# Changing a minibinder against a bacterial GrpB family protein

Target, a bacterial GrpB family protein: MVIVSSYDQAWPERFAEARAEILAVAGDRFTEVEHVGSTSVPGLPAKPIIDIAALAPDLDAVPPGLFDGLGYRAEDFGAPGRLLFVRRAGDVRTHHLHVFPPTNWEYNKERVLAAHLRKYPEAARRYGELKQKLAASGMTGDAYTRAKTGLIQELSDAARAERGLPPEPVWEE

Starting minibinder: MITKEEVYEILKKQSKKVMRKLRKFLTKNDPNFLEDLEDQEPINPFDVAVGALYRYIKKTGKITTPEELEKFLDELEKSKN

Predicted starting complex, target first:
């Protein structure tokens, strides 16, 4: 059920298109819009979901229906003080728009992990290989999440240490 | 009305056992939960669980205070199933 595709050179182009559409609607509500997630890392196998991180100086200026015309629906993401919009084609997710306030922009997990994987190709290779191995094994749900957590924690710790930040738990089982 | 922040803070304090049972509960009771776990990147399993639990709370109205949430989690911990 989990699908991990080889890197697709069209992914940066899909991001650029989404960015332009989002900014046309959002205007100055967003001051940064950048590509994050595995599709933002050249050569990294990924689910073909375009992850987008946007900086909103005022989250309250971003109502849940703002992107309805683009097919994004607001979703309840767990962390307080940030927003999530999801765009689908049928039942398949195609885009995630993550919206952050200034207090959670510089070092949020999405930006930190993406930057680390872009900077260190061997880390990206290890992560891509792990994802492909788990998908090929048919592992799903909680077991799949647990199997990925060890490497994600290692990569997060390395990325944060490089920035002089203390470690943060990703998930502890 | 319990807030998402209150849900987040209460879940932060829970044991691994409680969180495992919560994920089992959410798998049965939130049709998007499994998809969220598999599709999120980076993986944010704790945040996904908070979001799914908050959706359940809003949908059902069965948990309206922090105290009711703590009681619900205690009952999950004691559950054999």

Every structure here is computed, and every verdict on binding comes from a predicted interface, not a measurement.

## 1. Mutant p.Gln40Met, p.Pro42Gly, p.Pro45Gly

Seemingly, this mutant's predicted affinity is about that of the starting design, which remains the incumbent. Binder loop residue 40 extends its reach from target Phe77 to Leu84, His96 and His98. In binder helix 4, the glycines give up proline contacts with target Lys109, Glu110 and Trp171, though Gly45 hydrogen-bonds to target Val170 through the backbone. Gains and losses may cancel.

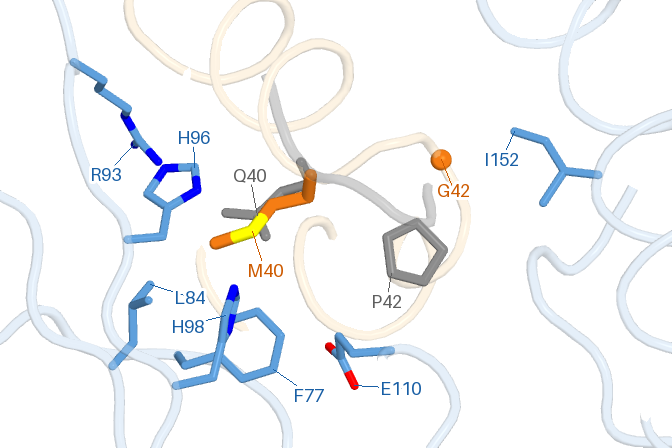
Changes p.Gln40Met and p.Pro42Gly near target Phe77, Leu84, His96 and His98, with old side chains gray, new ones orange and target residues blue. Each close-up shows one of several predicted models, with close polar atoms joined by dashes; the discussion ignores those that don't recur across predictions.

## 2. Mutant p.Arg23Glu, p.Asp47Gln

Predicted affinity worsens, and the incumbent stays. Reversing the charge at binder position 23, in helix 2, trades a salt bridge with target Glu173 for one with Arg146, but brings acid near target Asp142. Binder Gln47 lacks the aspartate's backbone hydrogen bond to target Gly78. Either change could be responsible.

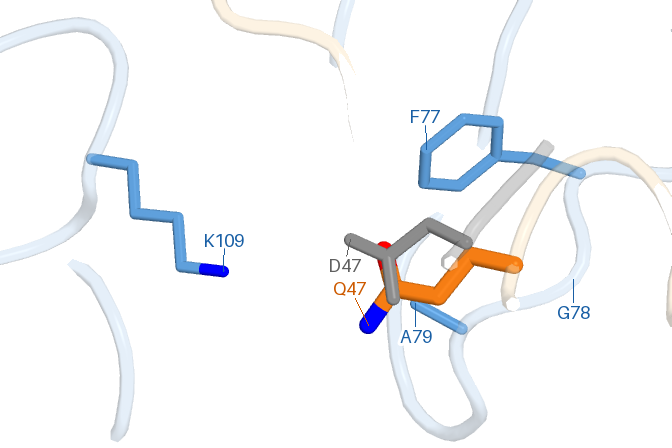
Change p.Asp47Gln beside target Phe77, Gly78 and Ala79.

## 3. Mutant p.Leu37His, p.Glu41Ile

In this model, the pair appears to leave the binder far worse at binding, and is dropped. Binder Glu41, in the loop, hydrogen-bonded to target Ser38 and Tyr127 and paired with Lys131, which isoleucine's side chain cannot do. Binder Leu37 only grazed the target. The mutant cannot be placed reliably, so its contacts are unknown.

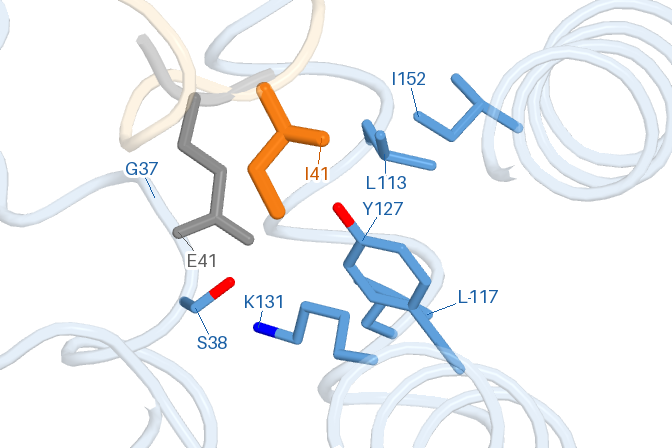
Change p.Glu41Ile with target Ser38, Tyr127 and Lys131.

## 4. Mutant p.Asn44Thr

What this change produces is weaker predicted binding, so it is discarded. Binder residue 44 leaves target Phe77 for Lys109 and Val170, while binder Glu41 loses its hydrogen bond to the target's Ser38 backbone. A branched side chain early in helix 4 may unsettle the neighbouring loop.

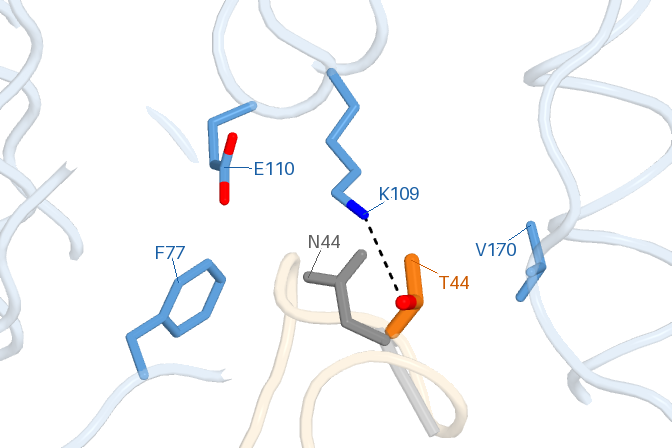
Change p.Asn44Thr among target Phe77, Lys109 and Val170.

## 5. Mutant p.Glu41Met, p.Pro45Met

With these changes, the binder's modelled hold tightens, making this the incumbent. Binder Met41 forgoes glutamate's polar bonds but lies against target Gly37, Asp51, His98 and Glu110 without charge repulsion. Binder Met45 keeps target Trp171 and adds Thr145 and Thr149. Both flexible side chains plausibly fill space well.

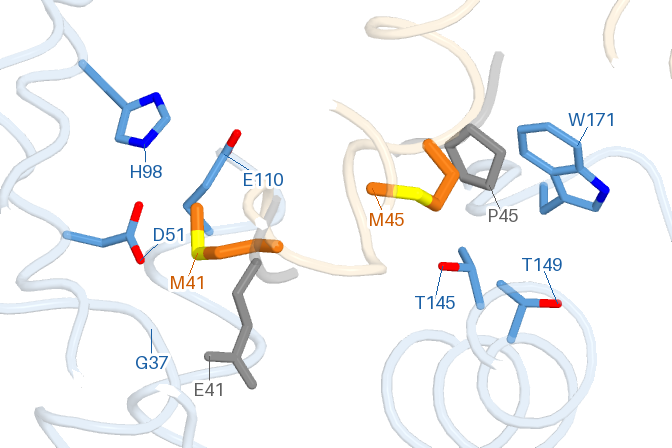
Changes p.Glu41Met and p.Pro45Met with target Asp51, His98, Thr145 and Trp171.

## 6. Mutant p.Asp36Glu, p.Asn44Asp, p.Phe46Leu

Predicted affinity seems far lower than the incumbent's, so none is kept. Binder Glu36 loses the salt bridge to target Arg93. Binder Asp44 pairs with target Lys109 instead of hydrogen-bonding to Glu110, and binder Leu46 loses phenylalanine's light contact around target Trp171. The new ion pair apparently cannot compensate.

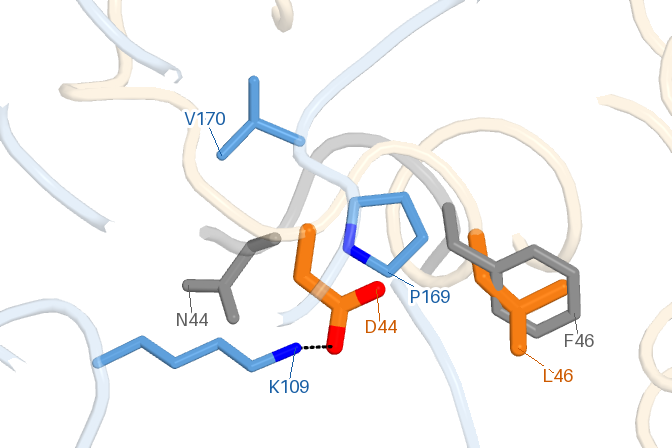
Changes p.Asn44Asp and p.Phe46Leu near target Lys109, Pro169 and Val170, with the old binder overlaid on the new pose.

## 7. Mutant p.Met19Arg, p.Leu34Glu, p.Met41Glu

Predicted affinity improves, and this becomes the incumbent. Binder Arg19, in helix 2, turns a marginal contact into a hydrogen bond with the target's Trp171 backbone and rests against Glu172, an acidic neighbour suited to arginine. Binder Glu34 makes no lasting contact. The restored binder Glu41 again hydrogen-bonds to target Ser38. Credit cannot be divided, but Met41 is evidently dispensable.

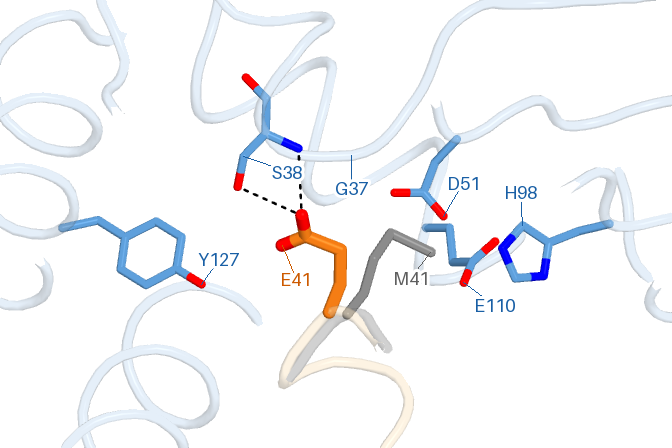
Change p.Met41Glu with target Gly37, Ser38 and Asp51.

## 8. Mutant p.Pro42Gly

In this model, the binder appears no better or worse at binding, and the incumbent stands. Binder Pro42 nestles against target Tyr127, Lys148 and Ile152, whereas glycine only brushes that area. New contacts elsewhere, including a salt bridge from binder Glu35 to target Lys47, may offset the loss.

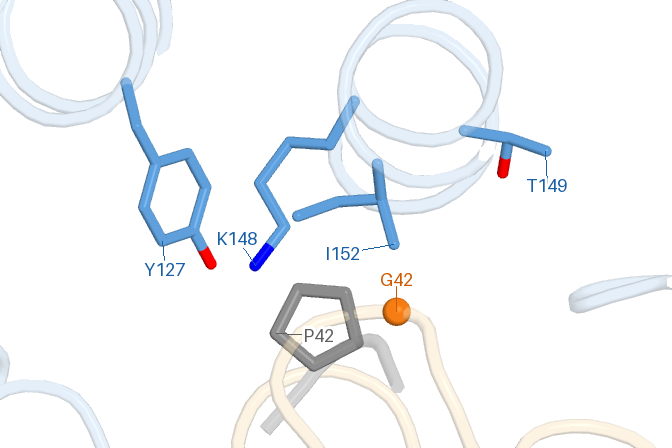
Change p.Pro42Gly beside target Tyr127, Lys148 and Ile152.

## 9. Mutant p.Lys4Ser

This change produces tighter predicted binding and joins the incumbent. Binder residue 4, in helix 1, loses its salt bridge to target Asp76 but still touches Pro80. Meanwhile binder Arg55 gains a hydrogen bond to the target's Phe77 backbone, and binder Tyr54 meets target Gly78. The smaller residue may let helix 4 settle against this target loop.

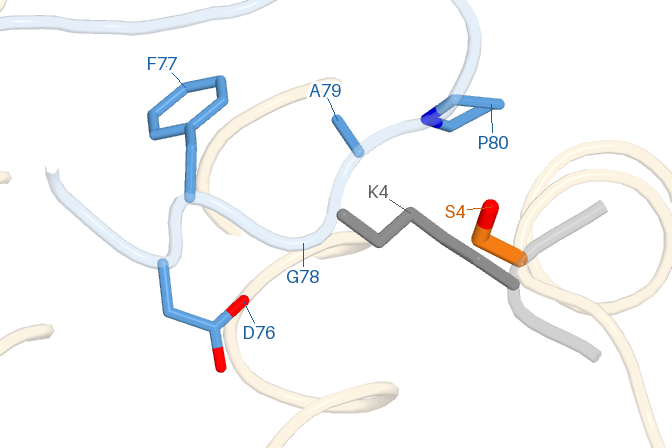
Change p.Lys4Ser beside target Asp76, Phe77 and Pro80.

## 10. Mutant p.Pro42Gly

With glycine in the Ser4 background, the modelled hold loosens, and proline stays. Contact with target Tyr127 again disappears, and this time binder Arg19 also loses its hydrogen bond to target Trp171. The cost of removing proline seems to depend on the rest of the binder.

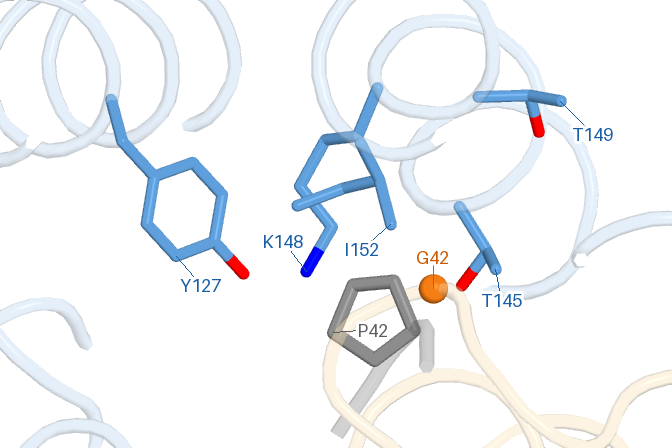
Change p.Pro42Gly with target Tyr127, Thr145, Lys148 and Ile152.

## 11. Mutant p.Glu41Arg

Predicted affinity appears far below the incumbent's, and the change is rejected. Binder Glu41 sits near target Asp51, so a positive charge might look attractive. Yet arginine finds no stable partner and forfeits the hydrogen bonds to target Ser38. Its bulk or charge probably suits a site lined by target Lys47 and Lys148 poorly.

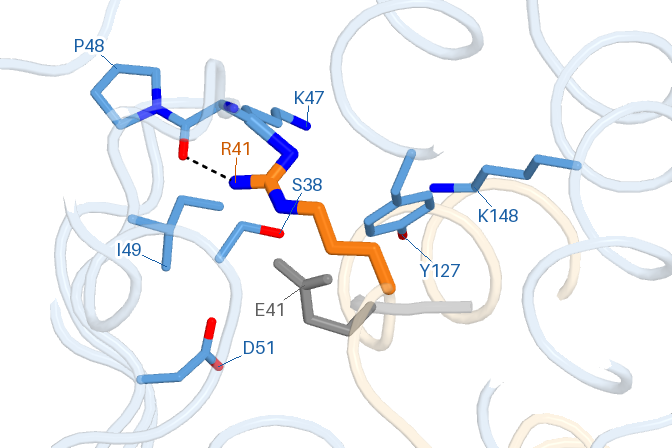
Change p.Glu41Arg among target Ser38, Lys47, Asp51 and Lys148.

## 12. Mutant p.Phe46Trp, p.Asp47Gln

Predicted affinity worsens sharply, leaving the incumbent in place. Binder Phe46 lies against target Pro169 and Trp171, with a backbone hydrogen bond to Val170; the larger tryptophan merely skims Trp171. Neutral binder Gln47 cannot keep aspartate's salt bridges to target Arg82 and Lys109. Both losses may matter.

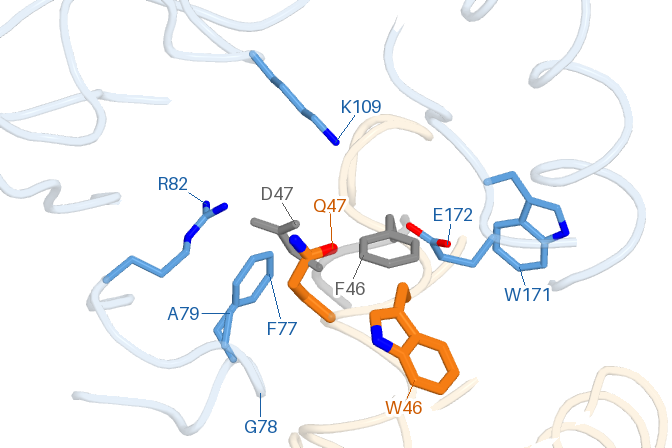
Changes p.Phe46Trp and p.Asp47Gln with target Arg82, Lys109 and Trp171.

## 13. Mutant p.Glu35Asp

In this model, the change leaves the binder worse at binding and is not retained. Binder Glu35, in helix 3, forms salt bridges with target Arg88 and Arg93, while aspartate hardly reaches Arg93. The charge is identical, so the missing methylene group is the likely problem.

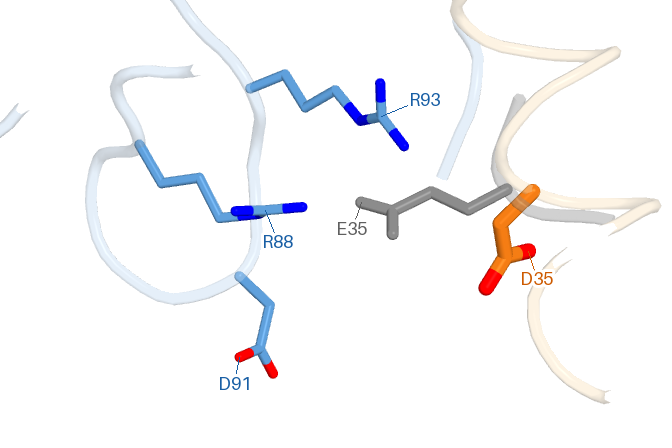
Change p.Glu35Asp facing target Arg88 and Arg93.

## 14. Mutant p.Ile43Arg, p.Met45Ile

The pair produces much weaker predicted binding and is dropped. Binder Ile43 fits among target Lys109, Glu110, Leu113 and Ile152. Arginine leaves this partly hydrophobic site, and the binder sits differently. Binder Ile45 retains target Thr145 and Trp171, which makes position 43 the likelier cause, though it is not isolated.

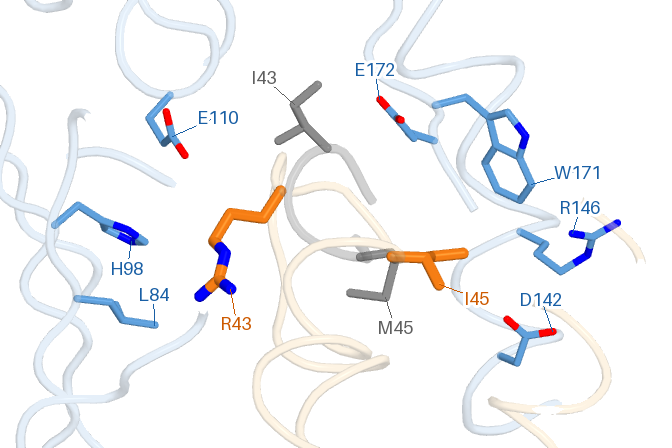
Changes p.Ile43Arg and p.Met45Ile near target Leu84, Glu110 and Trp171, with the old binder overlaid on the new pose.

## 15. Mutant p.Glu41Ser, p.Met45Tyr

With these changes, the modelled hold loosens, so neither is kept. Binder Ser41 seems too short to reach target Ser38. Binder Tyr45 preserves contact with target Thr145 and Trp171 and adds a hydrogen bond to Lys148, but binder Glu35 loses its salt bridges to the target's arginines.

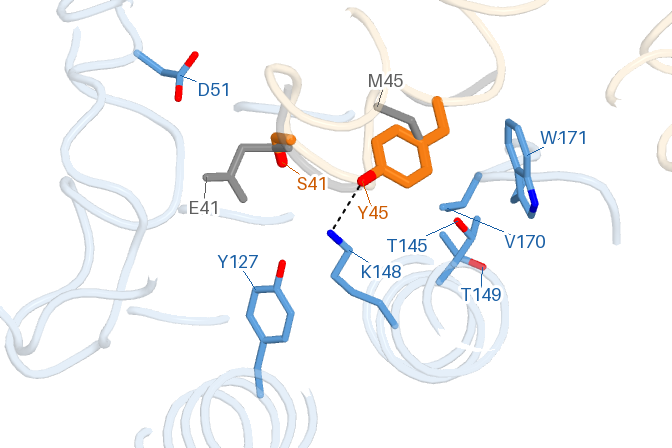
Changes p.Glu41Ser and p.Met45Tyr with target Thr145, Lys148 and Trp171.

## 16. Mutant p.Gly51Glu

Seemingly, predicted affinity is far lower, and the incumbent remains. Binder Gly51, in helix 4, lightly contacts the target loop from Phe77 to Ala79. Glutamate adds bulk there and brings negative charge beside target Asp76. Crowding and repulsion are both plausible causes.

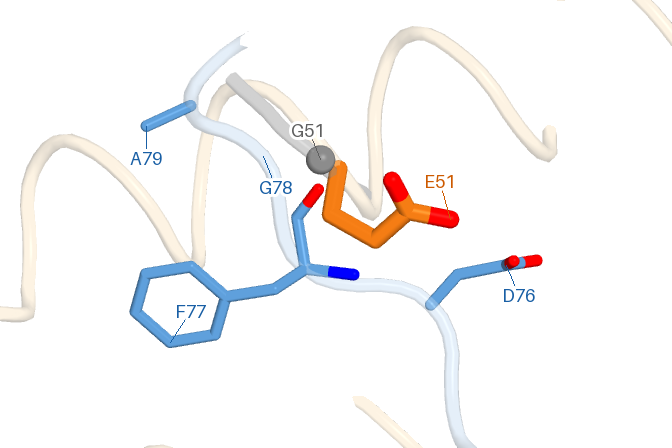
Change p.Gly51Glu against target Asp76, Phe77, Gly78 and Ala79.

## 17. Mutant p.Phe46Glu

Predicted affinity worsens greatly, and phenylalanine stays. Binder residue 46 loses target Pro169, Val170 and Trp171, its new charge lands near target Glu172, and the binder moves. This isolated change suggests that a nonpolar ring matters here.

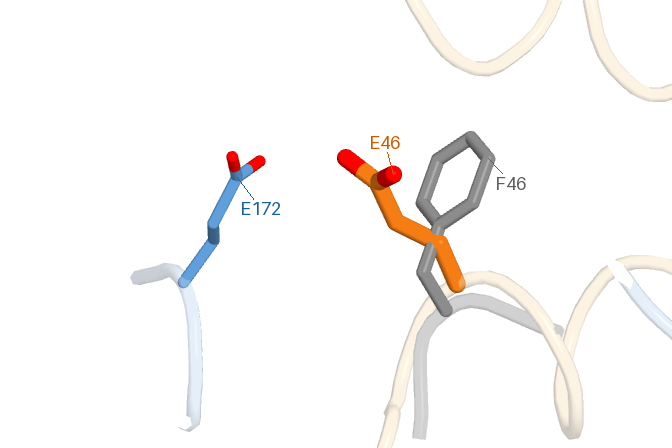
Change p.Phe46Glu near target Glu172, with the old binder overlaid on the new pose.

## 18. Mutant p.Ile43Val, p.Asp47Met, p.Arg55Tyr

In this model, the binder ends up far worse at binding, and the incumbent stands. In binder helix 4, the shorter Val43 loses target Leu113 and Ile152, Met47 abandons the salt bridges to target Arg82 and Lys109, and Tyr55 lacks arginine's hydrogen bonds to the target's Asp76 and Phe77 backbone. Any of these could contribute.

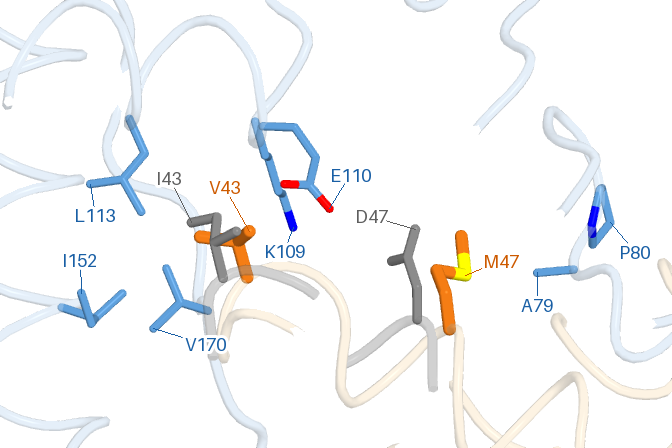
Changes p.Ile43Val and p.Asp47Met with target Lys109, Leu113 and Ile152.

## What this target wants

The best design is mutant 9, which carries p.Lys4Ser, p.Met19Arg, p.Leu34Glu and p.Pro45Met. It is predicted to bind far better than the start, with a confidently modelled interface.

Final sequence: MITSEEVYEILKKQSKKVRRKLRKFLTKNDPNFEEDLEDQEPINMFDVAVGALYRYIKKTGKITTPEELEKFLDELEKSKN

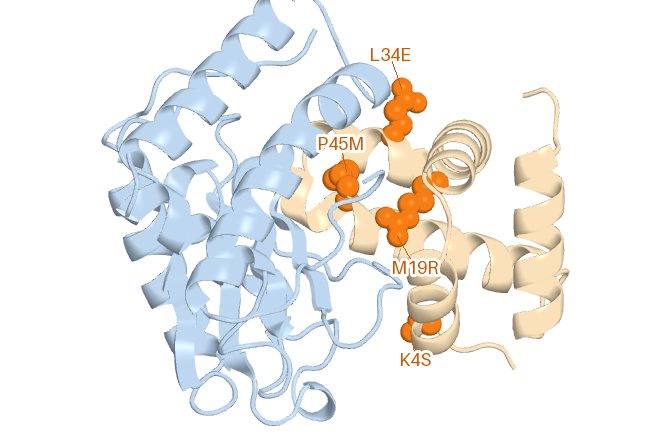
The final complex, with the target pale blue, the binder pale orange and side chains that differ from the start as orange spheres.

The predictions favor an interface centred on binder helix 4. Its Pro42 and Ile43 fit around target Ile152, while its Met45 and Phe46 lie against target Trp171. Binder Gly51 leaves room for the target's Phe77 loop, and serine does better than lysine at binder position 4 nearby.

They also favor well-placed polar groups on the binder: Glu35 reaching target Arg88 and Arg93, Glu41 bonding to target Ser38 (though methionine is tolerated), and Asn44 rather than threonine. Binder Asp47, facing target Arg82 and Lys109, and binder Arg19, beside target Glu172, look useful, although neither is tested alone.

On the binder, the predictions argue against arginine at 41, a shorter acid at 35, glutamate at 46 or 51, and probably any charge at 43.